The target is the flagellar assembly factor FliW from Eubacteriales.

Target sequence: MISLQSLDDETLSFILMNPFRIFPDYTPEISGQDLRELGAESPDDISYYVVSTIRETVAGSTVNLKAPLAVNALNRRAKQIILDQPEYTFRHALGSTNRKEGE

Starting nanobody, numbered sequentially like the target: QVQLVESGGGSVQAGGSLRLSCAASGQTSSIEVFGWFRQAPGKEREGVAALPRLGGSTYYADSVKGRFTVSLDNAKNTVYLQMNSLKPEDTALYYCAAALFYSPLPLDPKRYKYWGQGTQVTVSA

Backbone model:
Amino acid sequence: MISLQSLDDETLSFILMNPFRIFPDYTPEISGQDLRELGAESPDDISYYVVSTIRETVAGSTVNLKAPLAVNALNRRAKQIILDQPEYTFRHALGSTNRKEGE
Amino acid sequence: QVQLVESGGGSVQAGGSLRLSCAASGQTSSIEVFGWFRQAPGKEREGVAALPRLGGSTYYADSVKGRFTVSLDNAKNTVYLQMNSLKPEDTALYYCAAALFYSPLPLDPKRYKYWGQGTQVTVSA
């Protein structure tokens, strides 16, 4: 996990995170062109990360499921890709879930 | 547009072998993953094998590992499924499928855009 703090807004942080840990059904689809640009020899070379924008409360926090960072760990190339899947959005709300049910 | 046509199905006794073929035509250069799926009566369609064009890695359902082999002839745009040591539970309608993108779930039928009509495989005891 990598955390970045906004210099202009102390209540705003960016966290690069593993989306599969939070969204196990997340199925990013990557094109062959993107794999070639990443120098991948196999789709298995690619790891995915997403940027979360964290506010003081979960209610204002979001995650970018639409544009993950695709990383080829073997050659350390990375590219932010934009998914064509319509179910993913740039600002998926983290606080709109059943978290309040915390029973 | 991509068209997929399966062939090679038939009846065989348990322990036998069959080789399925799937000829792809149309915009075949857009295909990134070939998949084999099967559906037995009353069951959901399940992934059997998947072959990404990039890399040498193939994916198999646990139930067929060591018995089935998927391969691709790029010059003919034809994917094959060699099925050895067949069992009665392998009886199903077998489908060839194509995906235009790579997915972390290569045996999930929801990831495939184009589908063939299927070829029947029947394995008798």
């Amino acid at each position: 996990m990598i955390s970045l703090q906004s210099l202009d807004d102390e209540t705003l942080s960016f966290i690069l995170m593993n989306p599969f840990r939070i969204f196990p059904d997340y199925t990013p689809e990557i094109s062959g062109q993107d794999l070639r640009e990443l120098g991948a020899e196999s789709p298995d070379d690619i790891s995915y990360y997403v940027v979360s924008t964290i506010r003081e409360t979960v209610a204002g926090s979001t995650v970018n499921l639409k544009a993950p960072l695709a990383v080829n760990a073997l050659n350390r190339r990375a590219k932010q890709i934009i998914l064509d899947q319509p179910e993913y959005t740039f600002r998926h709300a983290l606080g709109s879930t059943n978290r309040k049910e915390g029973e | 547009q991509v068209q997929l046509v399966e062939s090679g199905g038939g009846s065989v006794q348990a322990g036998g072998s069959l080789r399925l073929s799937c000829a792809a035509s149309g915009q075949t250069s857009s295909i990134e993953v070939f998949g084999w799926f099967r559906q037995a009566p009353g069951k959901e369609r399940e992934g059997v094998a998947a072959l990404p064009r990039l890399g040498g890695s193939t994916y198999y359902a646990d139930s067929v590992k060591g018995r089935f082999t998927v391969s691709l002839d790029n010059a003919k745009n034809t994917v094959y499924l060699q099925m050895n040591s067949l069992k009665p539970e392998d009886t199903a309608l077998y489908y060839c499928a194509a995906a235009l993108f790579y997915s972390p779930l290569p045996l999930d039928p929801k990831r495939y855009k184009y589908w063939g009509q299927g070829t029947q495989v029947t394995v008798s005891a």

Every structure and binding effect described here is a computational prediction, not a measurement.

The starting nanobody has no reliable pose, so its Pro52 (CDR2) and Phe101 (CDR3) have no known contacts. Would mutating Pro52 to Ala and Phe101 to Gly change its binding?

Result: Yes, predicted binding is stronger, and this variant becomes the parent sequence for further mutations. Ala52 rests against target Pro43, while Gly101 grazes target Glu29 and Ile30. Either mutation may help its loop settle.

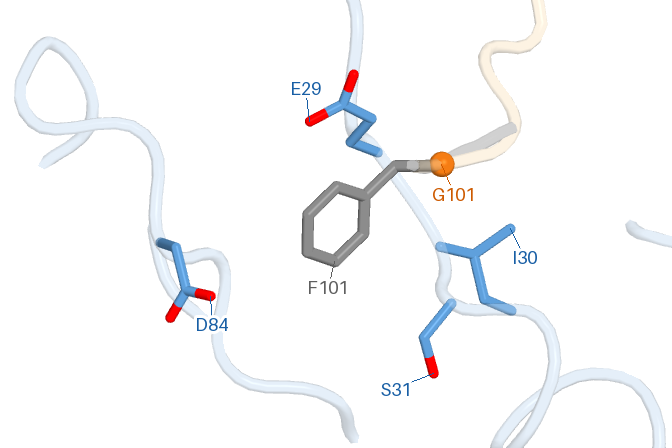
Phe101 to Gly near target Glu29, Ile30 and Ser31, with the old side chain gray, the new one orange and target residues blue. Only one of the repeated predictions is pictured each time, with dashes for its possible hydrogen bonds; the description keeps to bonds found in a majority of the models.

Binder Leu54 lies against target Leu35 and Ala40 through Pro43, Tyr59 hydrogen-bonds to target Asp44, and Gly101 grazes the target. Does a variant with Leu54 to Lys, Tyr59 to His and Gly101 to Ala hold on more tightly?

Result: Seemingly not; its predicted grip loosens greatly, and no reliable pose remains. Lysine may suit the partly hydrophobic patch poorly, though the mutations cannot be separated.

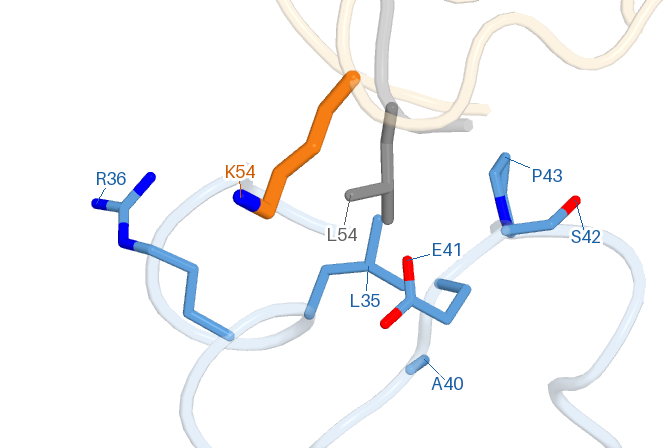
Leu54 to Lys near target Leu35 and Ala40 through Pro43.

Binder Gly55 brushes target Glu41, close to where Tyr59 bonds with target Asp44. What consequence do Gly55 to Leu and Tyr59 to Phe have?

Result: Modelled binding becomes much weaker, with no dependable placement. Phenylalanine lacks tyrosine's hydrogen-bonding hydroxyl, and leucine may restrict the loop; either could be responsible.

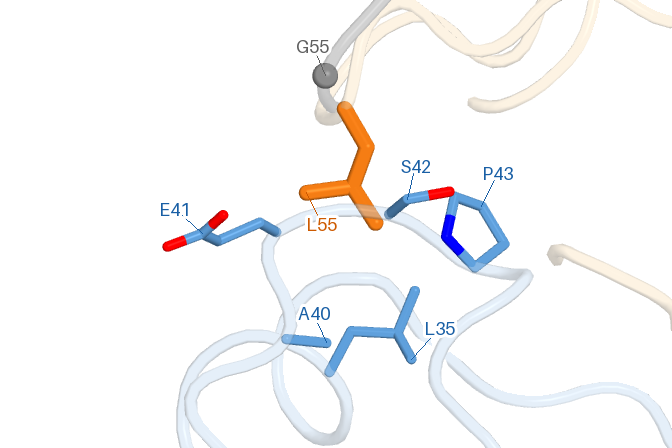
Gly55 to Leu, laid onto the parent's pose, near target Ala40, Glu41 and Ser42.

Binder Arg111, in CDR3, touches target Thr27 and forms a salt bridge with target Glu87. Is the Arg111 to Asn variant expected to keep, gain or lose binding?

Result: It is likely to keep about the same binding, and the parent stays. Asn111 only skims target Thr27 and Glu29, while binder Lys110 moves against Thr27. The salt bridge appears dispensable.

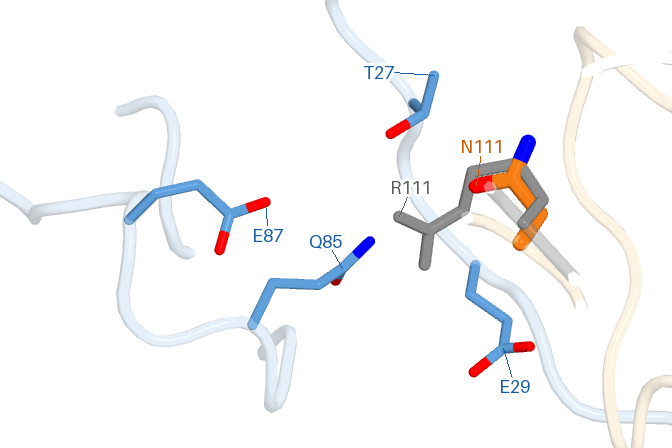
Arg111 to Asn near target Thr27, Glu29 and Glu87.

Binder Tyr102 shares a backbone hydrogen bond with target Ile30 and contacts Ile30 through Gly32, Leu35 and Pro43. Ala52 also meets Pro43, and Arg111 pairs with target Glu87. Would Ala52 to Trp, Tyr102 to Leu and Arg111 to Asn alter binding?

Result: Yes, predicted binding is far weaker, and the pose becomes uncertain. Asn111 was tolerated alone, so suspicion falls on crowding by tryptophan or loss of the tyrosine ring.

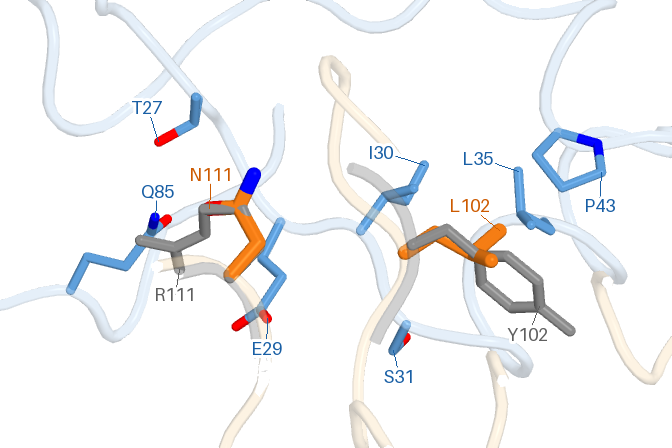
Tyr102 to Leu and Arg111 to Asn, laid onto the parent's pose, near target Thr27, Ile30, Leu35 and Pro43.

Binder Glu32, in CDR1, grazes target Gly32, and Tyr59 bonds to target Asp44. Does a variant with Glu32 to Tyr and Tyr59 to Arg grip more tightly?

Result: Seemingly not; the computed grip loosens sharply, leaving no trustworthy pose. Arginine could in principle pair with Asp44, but may fit less well than tyrosine. Tyr32 could also contribute.

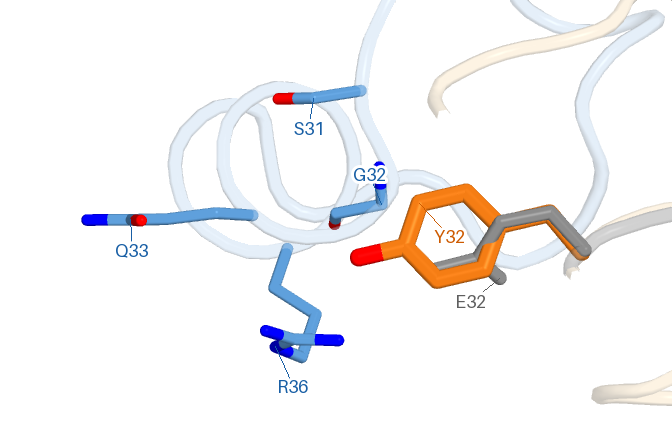
Glu32 to Tyr, laid onto the parent's pose, near target Gly32, Gln33 and Arg36.

Binder Ser57 hydrogen-bonds to target Ser42, while Arg111 contacts target Thr27 and Glu87. What do Ser57 to Arg and Arg111 to His do to binding?

Result: Predicted binding becomes stronger, making this the parent sequence. Arg57 forms a salt bridge with target Asp44, and His111 lies against and hydrogen-bonds to target Thr27 and Glu29. Binder Lys110 gains contact with Thr27, while Pro104 leaves target Tyr48. Both new side chains plausibly complement this acidic, polar surface.

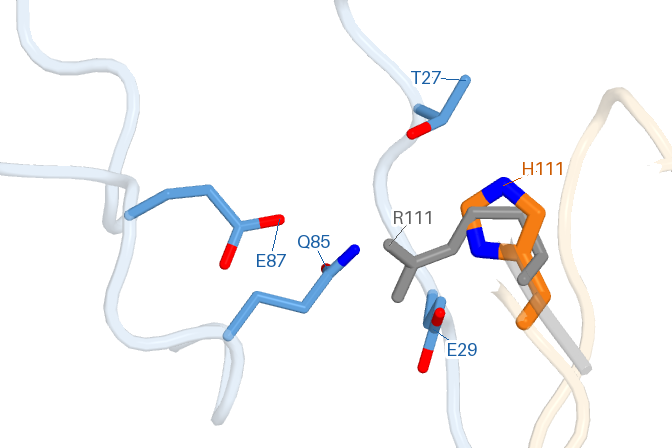
Arg111 to His near target Thr27, Glu29 and Glu87.

Binder Asp108, in CDR3, has no lasting target contact. Should Asp108 to Leu be expected to keep, gain or lose binding?

Result: It is likely to gain binding, and becomes the parent sequence. Leu108 hardly reaches target Thr27, but binder Lys110 trades Thr27 for a salt bridge with target Glu87. Tyr59 loses its packing against target Asp44 but keeps the hydrogen bond. Removing a negative charge may free Lys110 or reduce repulsion from the target.

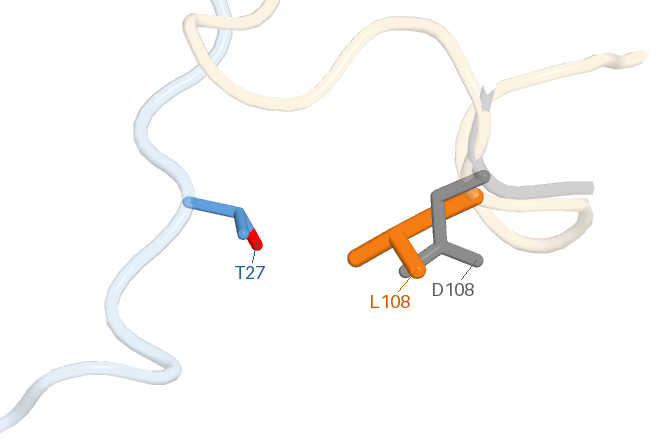
Asp108 to Leu near target Thr27.

Binder Tyr59 bonds to target Asp44, Gly101 brushes target Ile30, and Tyr102 bonds to Ile30 while covering Gly32, Leu35 and Pro43. Would Tyr59 to Glu, Gly101 to Asn and Tyr102 to Phe change binding?

Result: Yes, modelled binding is much weaker. Asn101 contacts target Glu29 through Ser31 and Phe102 retains the tyrosine's contacts, but Glu59 disengages, perhaps repelled by Asp44. Binder Glu32 also loses a salt bridge with target Arg36. No single mutation can be blamed.

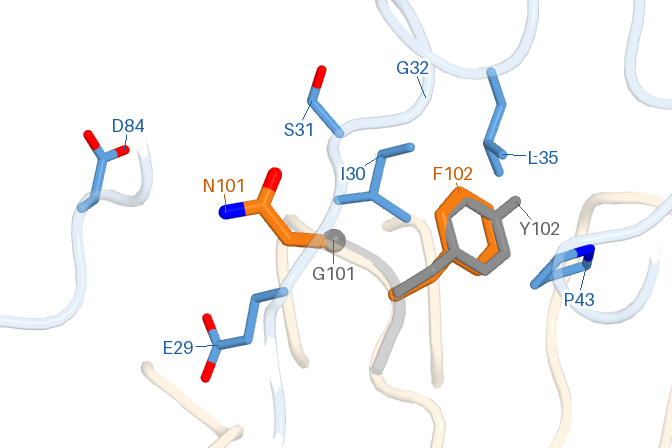
Tyr102 to Phe and Gly101 to Asn near target Glu29 through Gly32, Leu35 and Pro43.

Binder Ala52 and Tyr102 both meet target Pro43, and Pro104 sits against target Phe20, Thr27 and Pro28. Does a variant with Ala52 to Asn, Tyr102 to Val and Pro104 to Tyr hold on more tightly?

Result: Seemingly not; its predicted hold is far looser, without a credible pose. Three nonpolar contacts change shape together, and removing proline may also slacken CDR3.

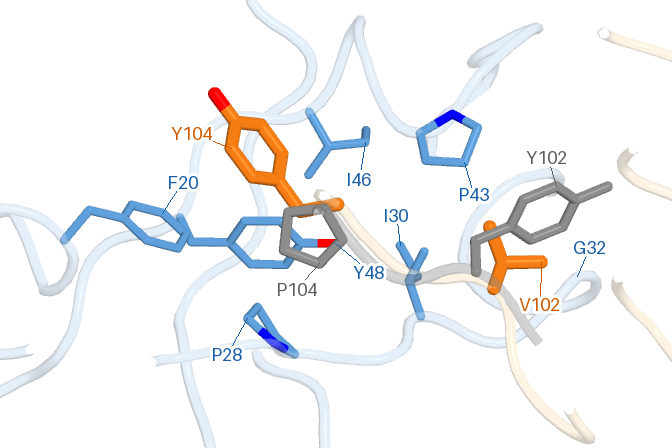
Tyr102 to Val and Pro104 to Tyr near target Phe20, Pro28, Ile30 and Pro43.

Binder Leu54 covers target Leu35 and Ala40 through Pro43. What consequence does Leu54 to Tyr have?

Result: Computed binding becomes weaker. Tyr54 adds hydrogen bonds to the backbone of target Leu35, Arg36 and Ala40, and binder Tyr59 and Tyr102 gain packing. However, the binder's Glu32 loses target Arg36, Ala52 loses Pro43, and Pro104 loses Thr27. The larger ring may shift the binder at a cost the new bonds cannot repay.

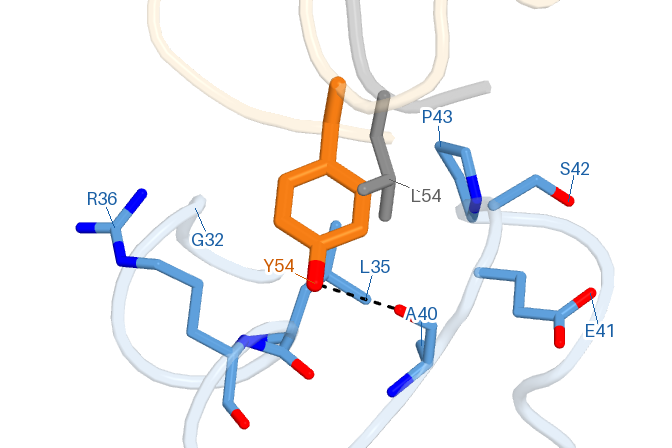
Leu54 to Tyr near target Leu35, Arg36 and Ala40 through Pro43.

Binder Tyr102 bonds to the backbone of target Ile30 and rests on Gly32, Leu35 and Pro43. Is Tyr102 to Lys expected to keep, gain or lose binding?

Result: It is likely to lose much of its binding, and no reliable pose is found. Lysine could make the same backbone bond, so the side chain probably matters: a flexible, charged chain replaces a flat ring on a nonpolar patch.

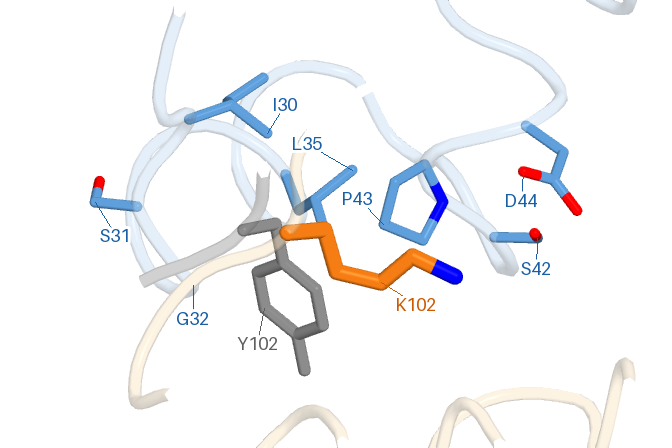
Tyr102 to Lys near target Ile30, Gly32, Leu35 and Pro43.

Binder Tyr102 occupies that same patch, and Leu108 skims target Thr27. Would Tyr102 to Phe and Leu108 to Ile make any difference?

Result: Yes, predicted binding is far weaker. Phe102 preserves the tyrosine's contacts, Ile108 makes no steady ones, and binder Pro104 exchanges target Thr27 for Tyr48. These small shifts do not explain the drop. Both Phe102 variants fare badly, hinting that the hydroxyl matters, but neither isolates it.

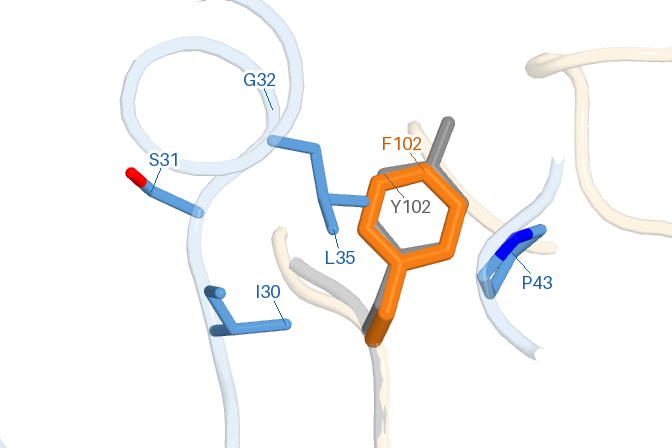
Tyr102 to Phe near target Ile30, Gly32, Leu35 and Pro43.

In CDR3, Leu100 has no steady contact, Gly101 brushes target Ile30, and Leu105 touches target Thr27. Does a variant with Leu100 to Val, Gly101 to Leu and Leu105 to Lys grip more tightly?

Result: Seemingly yes, by prediction, and it becomes the parent sequence. Leu101 spreads across target Glu29 through Ser31, and Lys105 keeps Thr27 while hydrogen-bonding to the backbone of target Pro24. Val100 still makes no steady contact. Binder Tyr59 and Pro104 regain packing on target Asp44 and Tyr48, respectively, though binder Glu32 loses target Arg36. The added packing and hydrogen bond may both help.

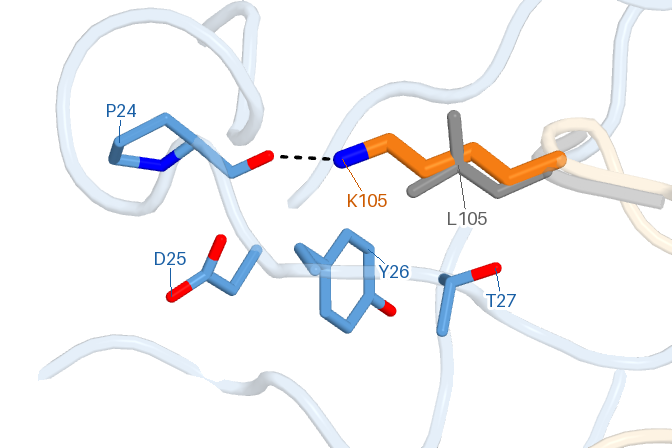
Leu105 to Lys near target Pro24 through Thr27.

Binder Glu32 grazes target Gly32, and Lys105 engages target Pro24 and Thr27. What follows from Glu32 to Tyr and Lys105 to Tyr?

Result: Modelled binding becomes weaker. Tyr32 lies against target Gly32, and Tyr105 against target Phe20 and Thr27. The Pro24 bond disappears, as do binder Pro104's packing and His111's hydrogen bond with Thr27. The extra aromatic contact apparently fails to offset these losses.

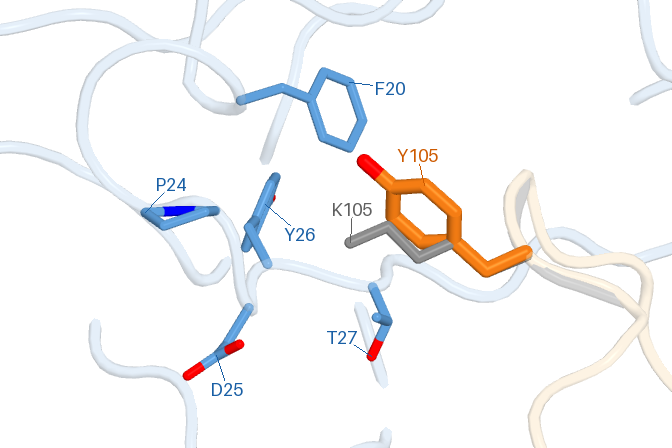
Lys105 to Tyr near target Phe20, Pro24 and Thr27.

Binder Ala52 touches target Pro43, and Arg57 pairs with target Asp44. Should Ala52 to Ile and Arg57 to Leu keep, gain or lose binding?

Result: The variant is likely to lose binding heavily, and its placement is uncertain. Leucine cannot form the salt bridge, and isoleucine may crowd Pro43.

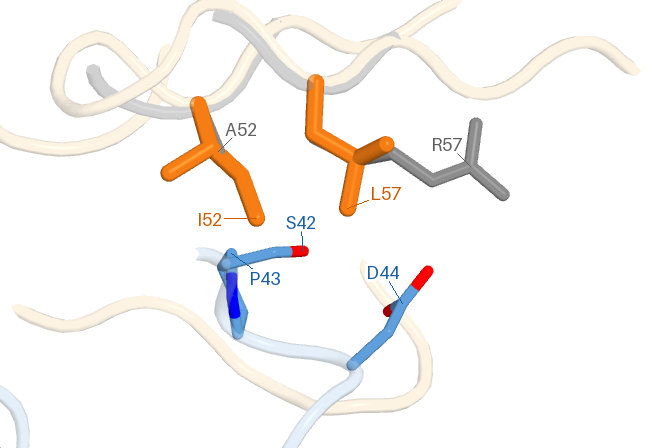
Arg57 to Leu and Ala52 to Ile, laid onto the parent's pose, near target Ser42, Pro43 and Asp44.

Binder Tyr102 contacts target Ile30, Gly32, Leu35 and Pro43, while Lys110 pairs with target Glu87. Would Tyr102 to Lys and Lys110 to Arg alter binding?

Result: Yes, predicted binding is much weaker, with no dependable pose. Lys102 alone had this effect earlier, so little can be learned about Arg110.

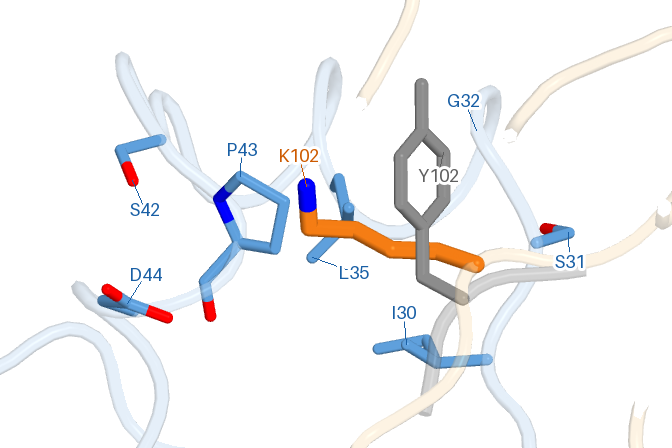
Tyr102 to Lys, laid onto the parent's pose, near target Ile30, Gly32, Leu35 and Pro43.

Binder Ser103 hydrogen-bonds to target Thr27. Does the Ser103 to His variant hold on more tightly?

Result: Seemingly not; its computed grip loosens greatly. His103 touches Thr27 and bonds to its backbone, and binder Tyr102 gains target Ser31. The contacts do not explain the loss, though the ring may fit less comfortably than serine.

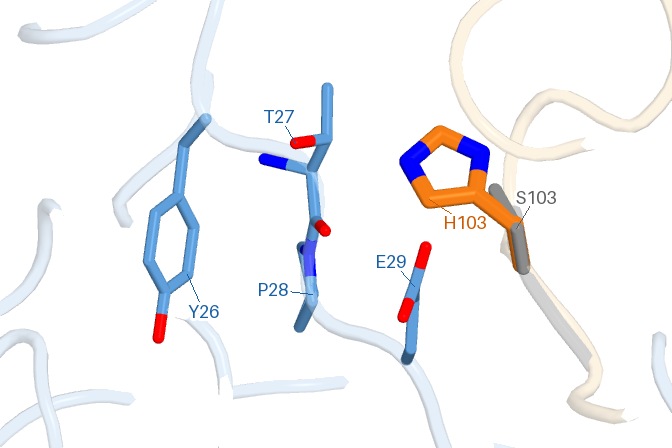
Ser103 to His near target Tyr26 through Glu29.

The best design is the last parent sequence, carrying Ala52, Arg57, Val100, Leu101, Lys105, Leu108 and His111. It has a confidently modelled interface and far better predicted binding than the start.

Final sequence: QVQLVESGGGSVQAGGSLRLSCAASGQTSSIEVFGWFRQAPGKEREGVAALARLGGRTYYADSVKGRFTVSLDNAKNTVYLQMNSLKPEDTALYYCAAAVLYSPKPLLPKHYKYWGQGTQVTVSA

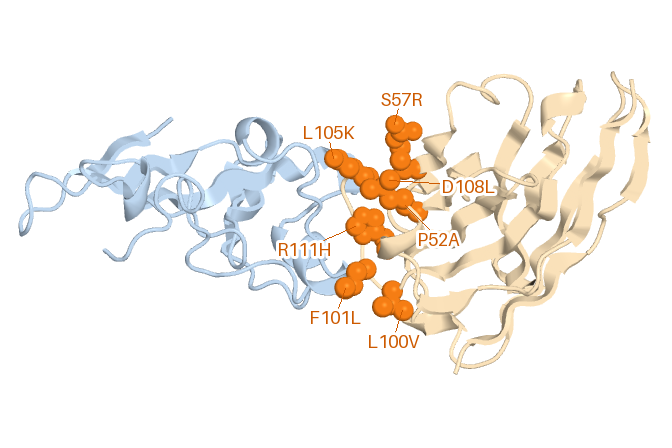
The final complex, with the target pale blue, the binder pale orange and side chains that differ from the start as orange spheres.

The predictions favor a binder that covers the target's Leu35 and Pro43 patch with tyrosine at 102, leucine at 54 and a small residue at 52. Along target Pro24 through Ser31, they favor serine at 103, supported by nonpolar Leu101 and Pro104 and hydrogen-bonding Lys105 and His111. The target's acids are matched by binder Arg57 and Tyr59 at Asp44, and by Lys110 at Glu87, with leucine preferred over aspartate at binder position 108.

The clearest things to avoid are lysine at 102, histidine at 103 and tyrosine at 54, each tested alone. Enlarging Ala52 or replacing Tyr59 also looks unfavorable, though only in combination with other mutations. Extra contacts often accompany weaker predicted binding, so a new side chain should preserve the fit of its neighbors.